The target was a YCII-related domain-containing protein from an unclassified Novosphingobium, possibly a single domain of it.

Target sequence: MGKYVMVVQSAAVPGKEAEYRDWYDAVHFHEICAIPGITGGRRLEPTGVAMGGDGPQSLVLYEIEADDPGAVMAEMAARSADGRITRSEFMDRSQSKLWIYADREMEG

Starting antibody Fv, with heavy (H:) and light (L:) chains each numbered sequentially: VH: QVKLVQSGAEVKKPGASVKVSCKASGYTFTEYSVAWVRQAPGQGLEWIGEINLKDGKTNYAQKFQGRATMTADTSTSTVYMELSSLRSEDTAVYYCARSDPYGLAEDVWGQGTTVTVSS VL: DIQMTQSPSSLSASVGDRVTITCQASQDVDFLLNWYQQKPGKAPKLLIYYGFLRASGVPSRFSGSGSGTDYTFTISSLQPEDIATYYCQQKDSSSGTFGGGTKVEIK

This is the structural model for those sequences.
């Protein structure tokens, strides 16, 4: 069983930041965390401290414990298709990006 | 082994109808949808519609509304697509394809059926 | 129906080259975007679904990325057997609109 992090960048539709935050906190985060293999997550916001340019408006790191992280993503796709993961008019989906990273084995 | 086998080539005149069959095997027929996609000579893929075999509901691309009709016979695990009022631009290879249970993609395809419409 | 603009319409590359194909939807399709490979005389084969997930048995040199309206398909190191036409498809609407296709050749 492996450990991974799903990195999600997103942004609100301009002028809907509060509605987006409230929806994400109350609905979306919990829908994603209900996916088998996702063991939790952290919702993050920029501090203004940056090198090389601004980070995304919203960043979420989801912890994954699974044999195959691809199966976790396939389940997410299925739940999006059948409505168990809802869409929000407050999310600017053109800003949405998602990656899965594995721990790098390091000496020491 | 999941497999879709389609009926043979058809030659039709303008104004006629054609009915292509697609026989499924190797999976539980009523748990999936079947889509139909065509490809005119030298052209790209064009989605026609799909039939959900759990409930029999159909969905057609706007271009084919009123001309395409999809039906199924669960006793033979066979889907049919009928296209009426044929024109020369309906000349194409017609594929059936199984949609996964969540409707995300067409994961298994038939071999294709060539339909030629000529005067 | 959602319009899909795929580019380029054709390309030629050497074995080992990185190949990139793009697809733009007329509206946000929310990762409900697939990529298919079609070799001459054969039915299409699903490679990528949900924007980035590889179908079973698909080599890792094939990948998808993107979001919203803009999606990219990449072959990290082109192989001779990758000569084919590639199609994107959206599945966010009640129809499954395809892009116009990209013919990939080896020079």

All structures and statements about binding here came from computation rather than experiment.

In step 1, L:Leu32 to Ile with L:Tyr49 to Gly was annotated as affinity-reducing in the prediction, relative to the parent (the best design so far, here the starting Fv). L:Leu32 in CDR-L1 had only grazed target Arg87, as had the framework residue L:Tyr49 at target Ala74. The mutant could not be placed confidently on the target. Removing a ring and altering a side chain's branching may have disturbed support for the loops, but neither mutation could be blamed individually. The parent was kept.

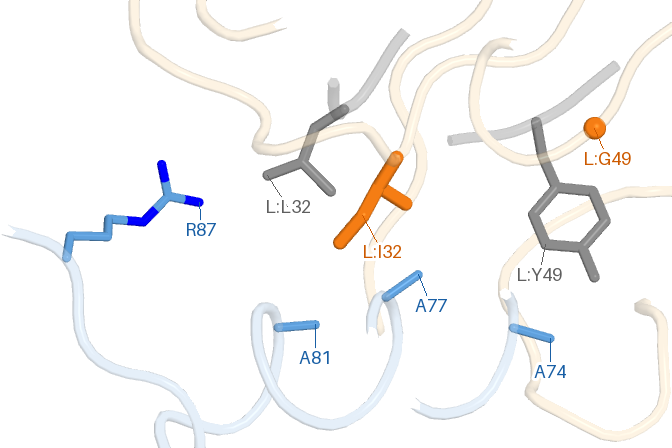
L:Leu32 to Ile and L:Tyr49 to Gly with target Ala74, Ala77, Ala81 and Arg87, showing old side chains in gray, new ones in orange and target residues in blue. Only one of the repeated predictions is pictured each time, with dashes for its possible hydrogen bonds; a bond that most other predictions lack is treated as absent in the text.

Step 2, L:Asp30 to Trp with L:Phe52 to Met, probably gave a better binder, according to the model. L:Asp30 in CDR-L1 had formed a salt bridge with target Arg87 and lain against Arg93. The tryptophan gave up the salt bridge and packed against both arginines, whose flat guanidinium groups and long aliphatic stems are good partners for an indole ring. In CDR-L2, L:Met52 maintained the phenylalanine's contact with target Met73. The step did not separate the two contributions, and both mutations were carried forward.

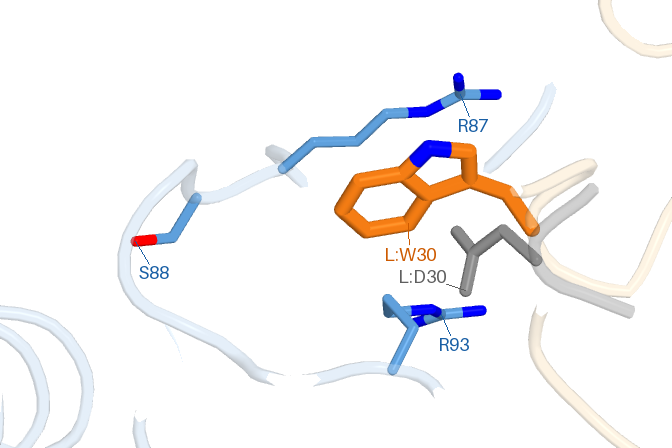
L:Asp30 to Trp with target Arg87, Ser88 and Arg93.

L:Tyr50 to Val, applied in step 3, yielded a tighter predicted binder. This CDR-L2 tyrosine had packed against target Ala77 and Ser80 and hydrogen-bonded to the serine, whereas valine touched only Ala77. Elsewhere, H:Tyr102 gained a hydrogen bond to target Glu75, H:Leu104 reached Ala74 and L:Leu53 reached Gly70. The smaller side chain may have let the surrounding loops settle closer to this helical surface. The mutant became the parent.

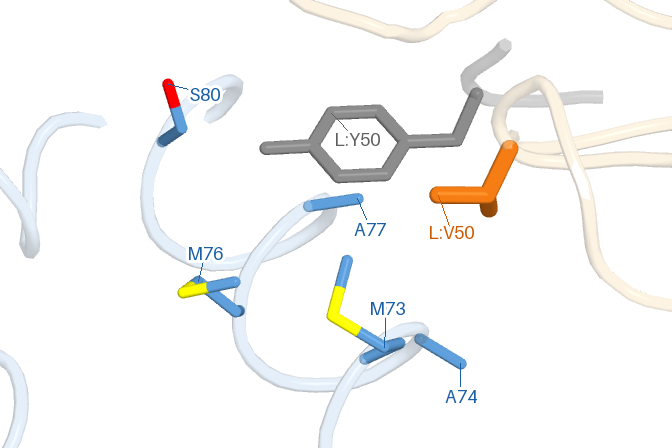
L:Tyr50 to Val with target Met73, Ala74, Met76, Ala77 and Ser80.

The predicted effect of step 4, L:Leu32 to Gln with L:Asp92 to Glu, was affinity-reducing. L:Leu32 had lightly touched target Ala77, Ala81 and Arg87, and glutamine instead hydrogen-bonded to the Ala77 backbone. In CDR-L3, L:Glu92 preserved the aspartate's salt bridge with target Arg87. Desolvating an amide beside alanines, or ordering a longer acidic side chain, could have cost more than the new bond returned. Neither mutation was kept.

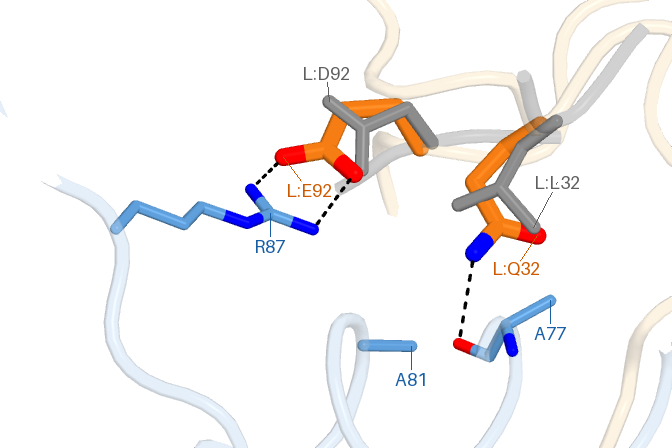
L:Leu32 to Gln and L:Asp92 to Glu with target Ala77, Ala81 and Arg87.

Step 5, L:Leu53 to Phe, was modelled as a much worse binder. The CDR-L2 leucine had rested against target Gly70, Met73 and Ala74, and with phenylalanine no reliable binding arrangement emerged. Glycine and alanine allow a partner to approach a helix closely, so a larger, rigid ring plausibly lacked room. Leucine was retained.

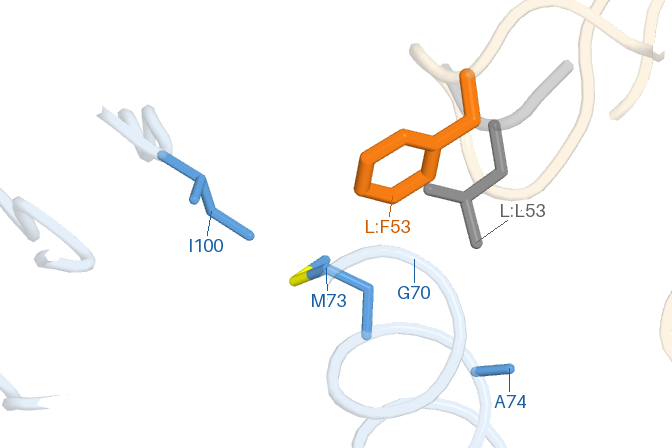
L:Leu53 to Phe with target Gly70, Met73, Ala74 and Ile100.

Applied together in step 6, L:Phe31 to Ile and L:Asp92 to Thr yielded a looser predicted binder. The CDR-L1 residue merely exchanged a marginal contact with target Arg93 for one with Met73. The neutral L:Thr92 lost the salt bridge to target Arg87 and made no stable contact in its place. That loss was the likelier explanation, although it was not tested alone. The parent was unchanged.

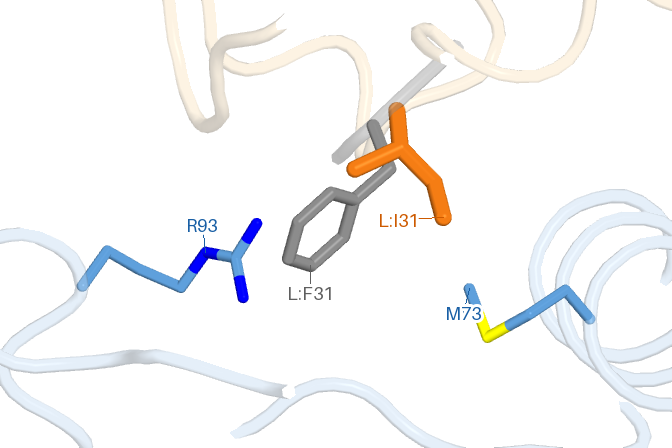
L:Phe31 to Ile with target Met73 and Arg93.

In step 7, L:Asp28 to Ser was annotated as strongly affinity-reducing in the prediction. The CDR-L1 aspartate had packed against target Arg93 and formed a salt bridge with it, while serine scarcely reached it. H:Tyr102 gained contact with target Ala74 but lost its hydrogen bond to Glu75, and the salt bridge between L:Asp92 and target Arg87 also disappeared. These distant changes suggested that the charge pair helped position the whole Fv. The mutation was discarded.

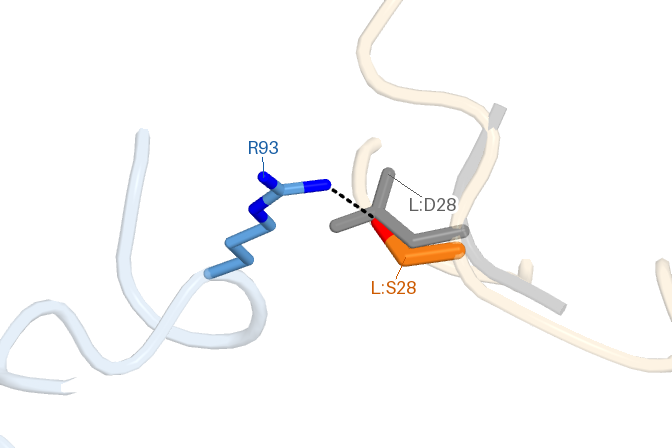
L:Asp28 to Ser with target Arg93.

Step 8, L:Tyr49 to Trp, was computed to be a probable improvement in binding. The framework tyrosine had only brushed target Ala74, whereas tryptophan packed against it, and H:Tyr102 also gained contact with that alanine. The broader ring presumably filled space over the small methyl group that tyrosine had left open. This mutant became the parent.

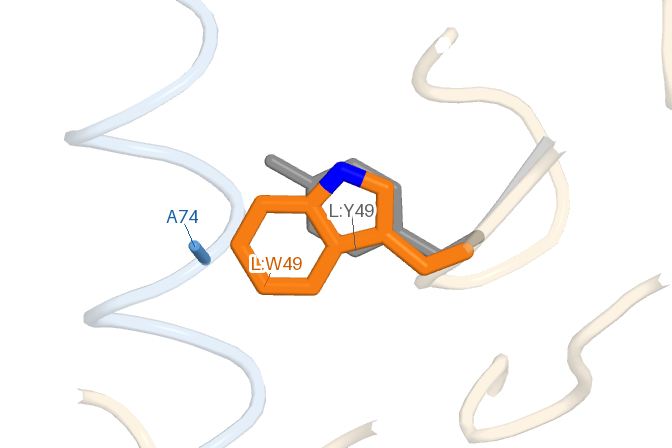
L:Tyr49 to Trp with target Ala74.

H:Tyr102 to Met and L:Trp30 to Asn, applied in step 9, yielded a far looser predicted binder. In CDR-H3, the tyrosine had covered target Ala74, Glu75 and Ala78, and methionine kept only the alanines. L:Asn30 replaced the tryptophan's packing on target Arg87 and Arg93 with hydrogen bonds to Ser80 and Arg93. Either the lost Glu75 contact or the reduced coverage of the arginines could have contributed. Both mutations were dropped.

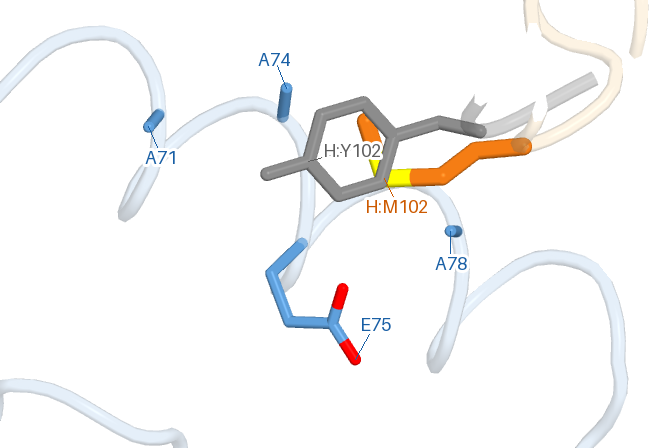
H:Tyr102 to Met with target Ala71, Ala74, Glu75 and Ala78.

Step 10 introduced L:Asp28 to Ser into the parent carrying L:Trp49, and the predicted annotation was affinity-reducing. Serine packed against target Arg93 but could not replace the salt bridge. The interface also shifted: H:Tyr102 left target Ala74 and Glu75 and gained Asp82, while L:Trp30 left Arg87 and gained Met91 and Ser96. This again suggested an anchoring role for the aspartate, which was retained.

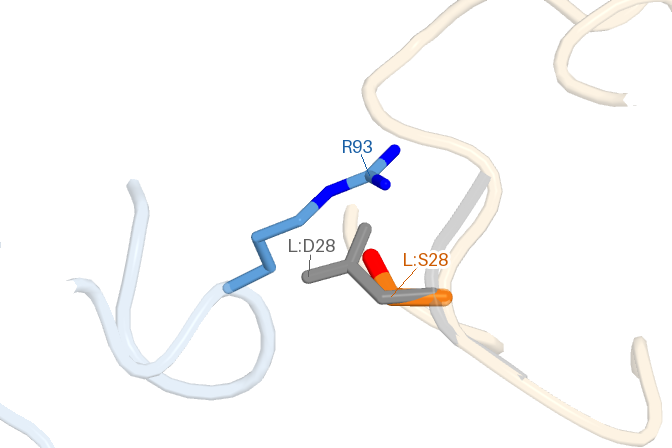
L:Asp28 to Ser with target Arg93, with the old binder superposed on the new pose.

Step 11, H:Gly103 to Leu with L:Phe31 to Trp, was modelled as a much worse binder. Neither glycine nor leucine at this CDR-H3 position made a stable target contact, but the adjacent H:Tyr102 lost its packing on target Ala78. L:Trp31 packed against target Leu98, whereas the phenylalanine had grazed Arg93. Glycine permits backbone conformations unfavorable to leucine, so the heavy-chain loop may have been distorted, although the pairing left the cause open. The parent was kept.

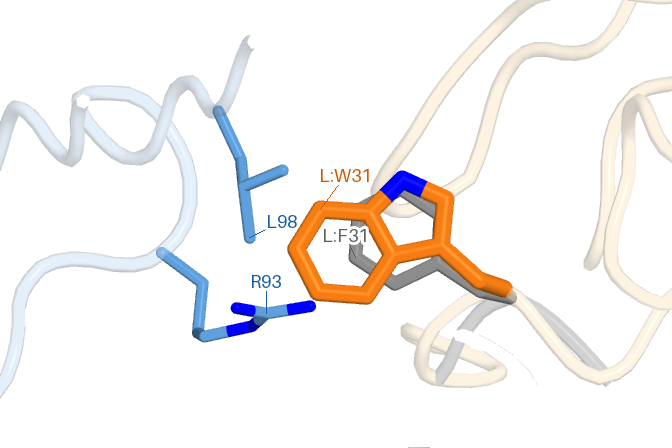
L:Phe31 to Trp with target Arg93 and Leu98.

L:Trp30 to Asp, applied in step 12, yielded a looser predicted binder. The restored aspartate formed salt bridges with target Arg87 and Arg93, packed against Arg87 and hydrogen-bonded to Ser80, and L:Asp28 gained a backbone hydrogen bond to Arg87. These polar contacts apparently did not compensate for the indole's packing on both arginines, perhaps because charged groups are costly to desolvate and L:Asp28 and L:Asp92 already supplied negative charge. Tryptophan stayed, now with direct support for its role in step 2.

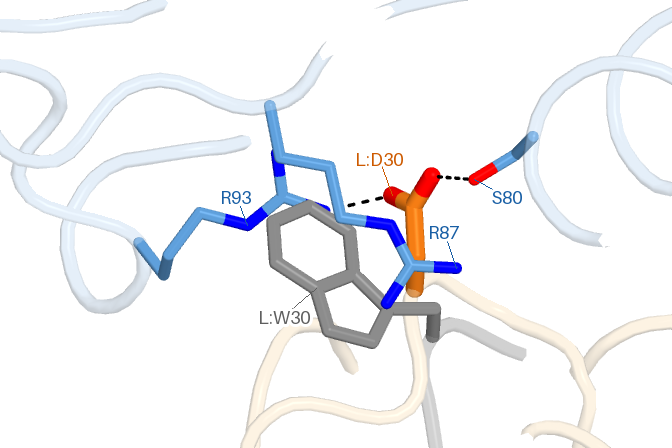
L:Trp30 to Asp with target Ser80, Arg87 and Arg93.

For step 13, L:Leu53 to Tyr, the predicted annotation was strongly affinity-reducing. Leucine had packed against target Gly70 and Met73, and the tyrosine variant could not be positioned with confidence. Together with the phenylalanine result, this suggested a site too confined for an aromatic ring. The mutation was not adopted.

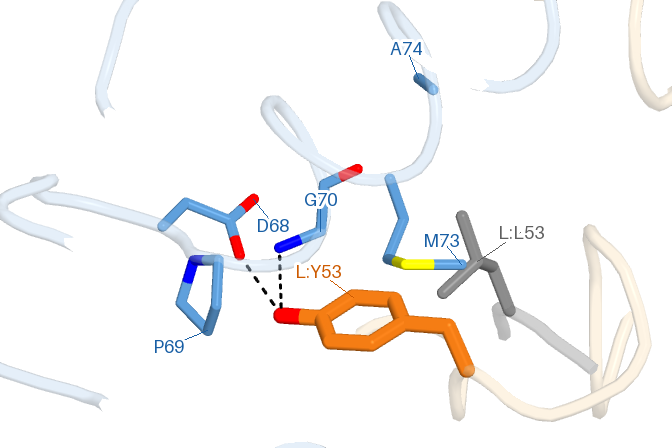
L:Leu53 to Tyr with target Asp68, Pro69, Gly70, Met73 and Ala74.

Step 14, H:Tyr102 to Lys with L:Phe31 to Trp, probably gave a better binder, according to the model. Lysine preserved the tyrosine's packing on target Ala74, Glu75 and Ala78 and added a salt bridge with Glu75, as suits a long aliphatic stem ending in a positive charge. L:Trp31, like the phenylalanine, made only glancing contact with target Arg93. The contacts pointed to the lysine, but its effect was not isolated. Both mutations entered the parent.

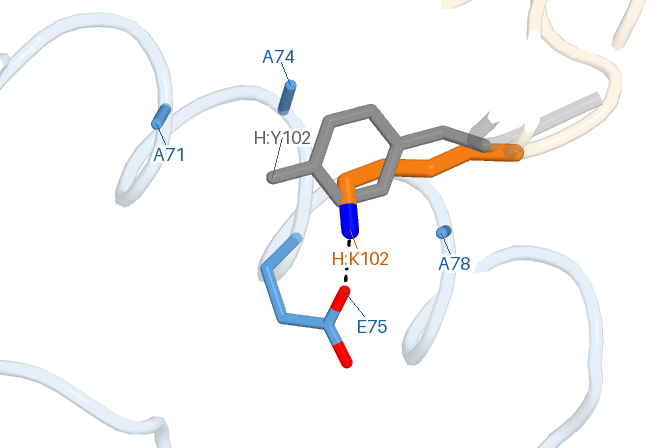
H:Tyr102 to Lys with target Ala71, Ala74, Glu75 and Ala78.

H:Gly103 to Leu, applied alone in step 15, yielded a far looser predicted binder. The position again made no stable target contact, yet H:Lys102 lost its packing on target Ala74 and Glu75 along with its salt bridge. The glycine thus appeared to act indirectly, by letting CDR-H3 present its neighbor to the helix, and it was retained.

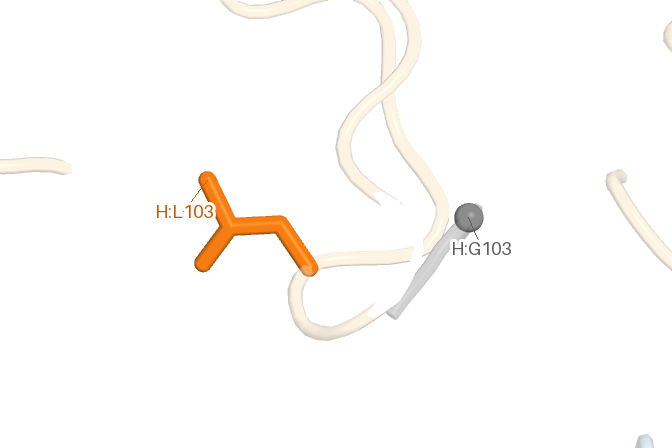
H:Gly103 to Leu, with the old binder superposed on the new pose and no target residue near enough to be drawn.

In step 16, L:Asp28 to Gly was annotated as strongly affinity-reducing in the prediction. A backbone hydrogen bond to target Arg93 replaced the salt bridge. As with serine, an uncharged contact seemed a poor substitute for the carboxylate, and glycine may also have loosened the loop. The parent was kept.

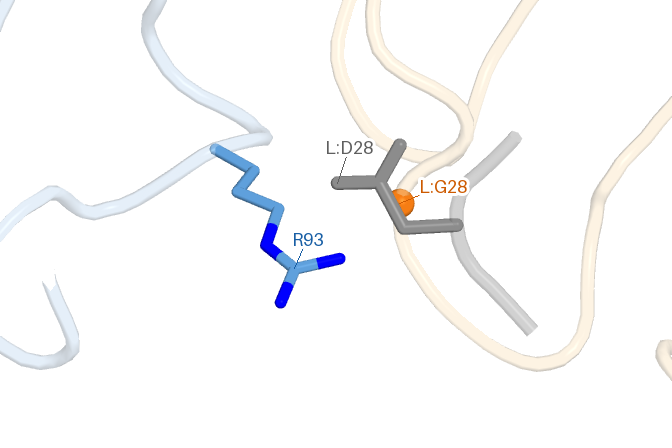
L:Asp28 to Gly with target Arg93.

The best design overall was that of step 14, which combined H:Tyr102 to Lys, L:Asp30 to Trp, L:Phe31 to Trp, L:Tyr49 to Trp, L:Tyr50 to Val and L:Phe52 to Met. It was predicted to bind far better than the starting Fv, through a confidently modelled interface.

Final sequence: VH: QVKLVQSGAEVKKPGASVKVSCKASGYTFTEYSVAWVRQAPGQGLEWIGEINLKDGKTNYAQKFQGRATMTADTSTSTVYMELSSLRSEDTAVYYCARSDPKGLAEDVWGQGTTVTVSS VL: DIQMTQSPSSLSASVGDRVTITCQASQDVWWLLNWYQQKPGKAPKLLIWVGMLRASGVPSRFSGSGSGTDYTFTISSLQPEDIATYYCQQKDSSSGTFGGGTKVEIK

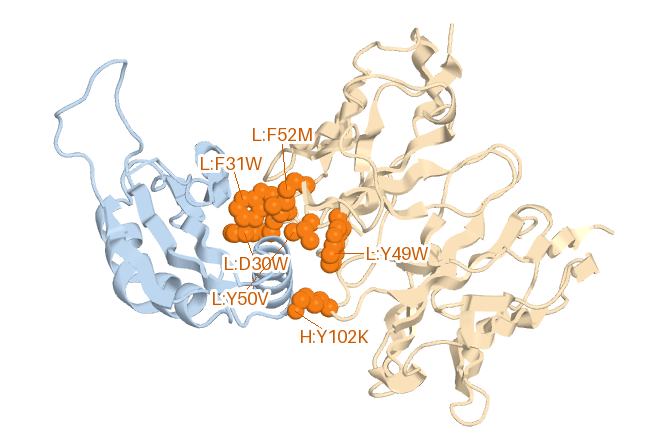
The final complex, with the target in pale blue, the binder in pale orange and side chains differing from the start as orange spheres.

On the target's alanine-rich helical surface, the predictions favored nonpolar side chains of closely matched size: L:Leu53 on Gly70 and Met73, L:Trp49 on Ala74 and the compact L:Val50 on Ala77. L:Met52 on Met73, L:Leu32 on Ala77 and Ala81, and H:Leu104 on Ala74, Ala77 and Ala78 completed this patch. The best design also placed a long, positive side chain, H:Lys102, at target Glu75. At the target's arginines, the predictions favored acidic residues, L:Asp28 for Arg93 and more tentatively L:Asp92 for Arg87, with the large aromatic L:Trp30 covering both. They disfavored removing the charge of L:Asp28, replacing L:Trp30 with a small polar residue, putting an aromatic ring in place of L:Leu53, and adding bulk at H:Gly103, even though that glycine had no stable contact with the target.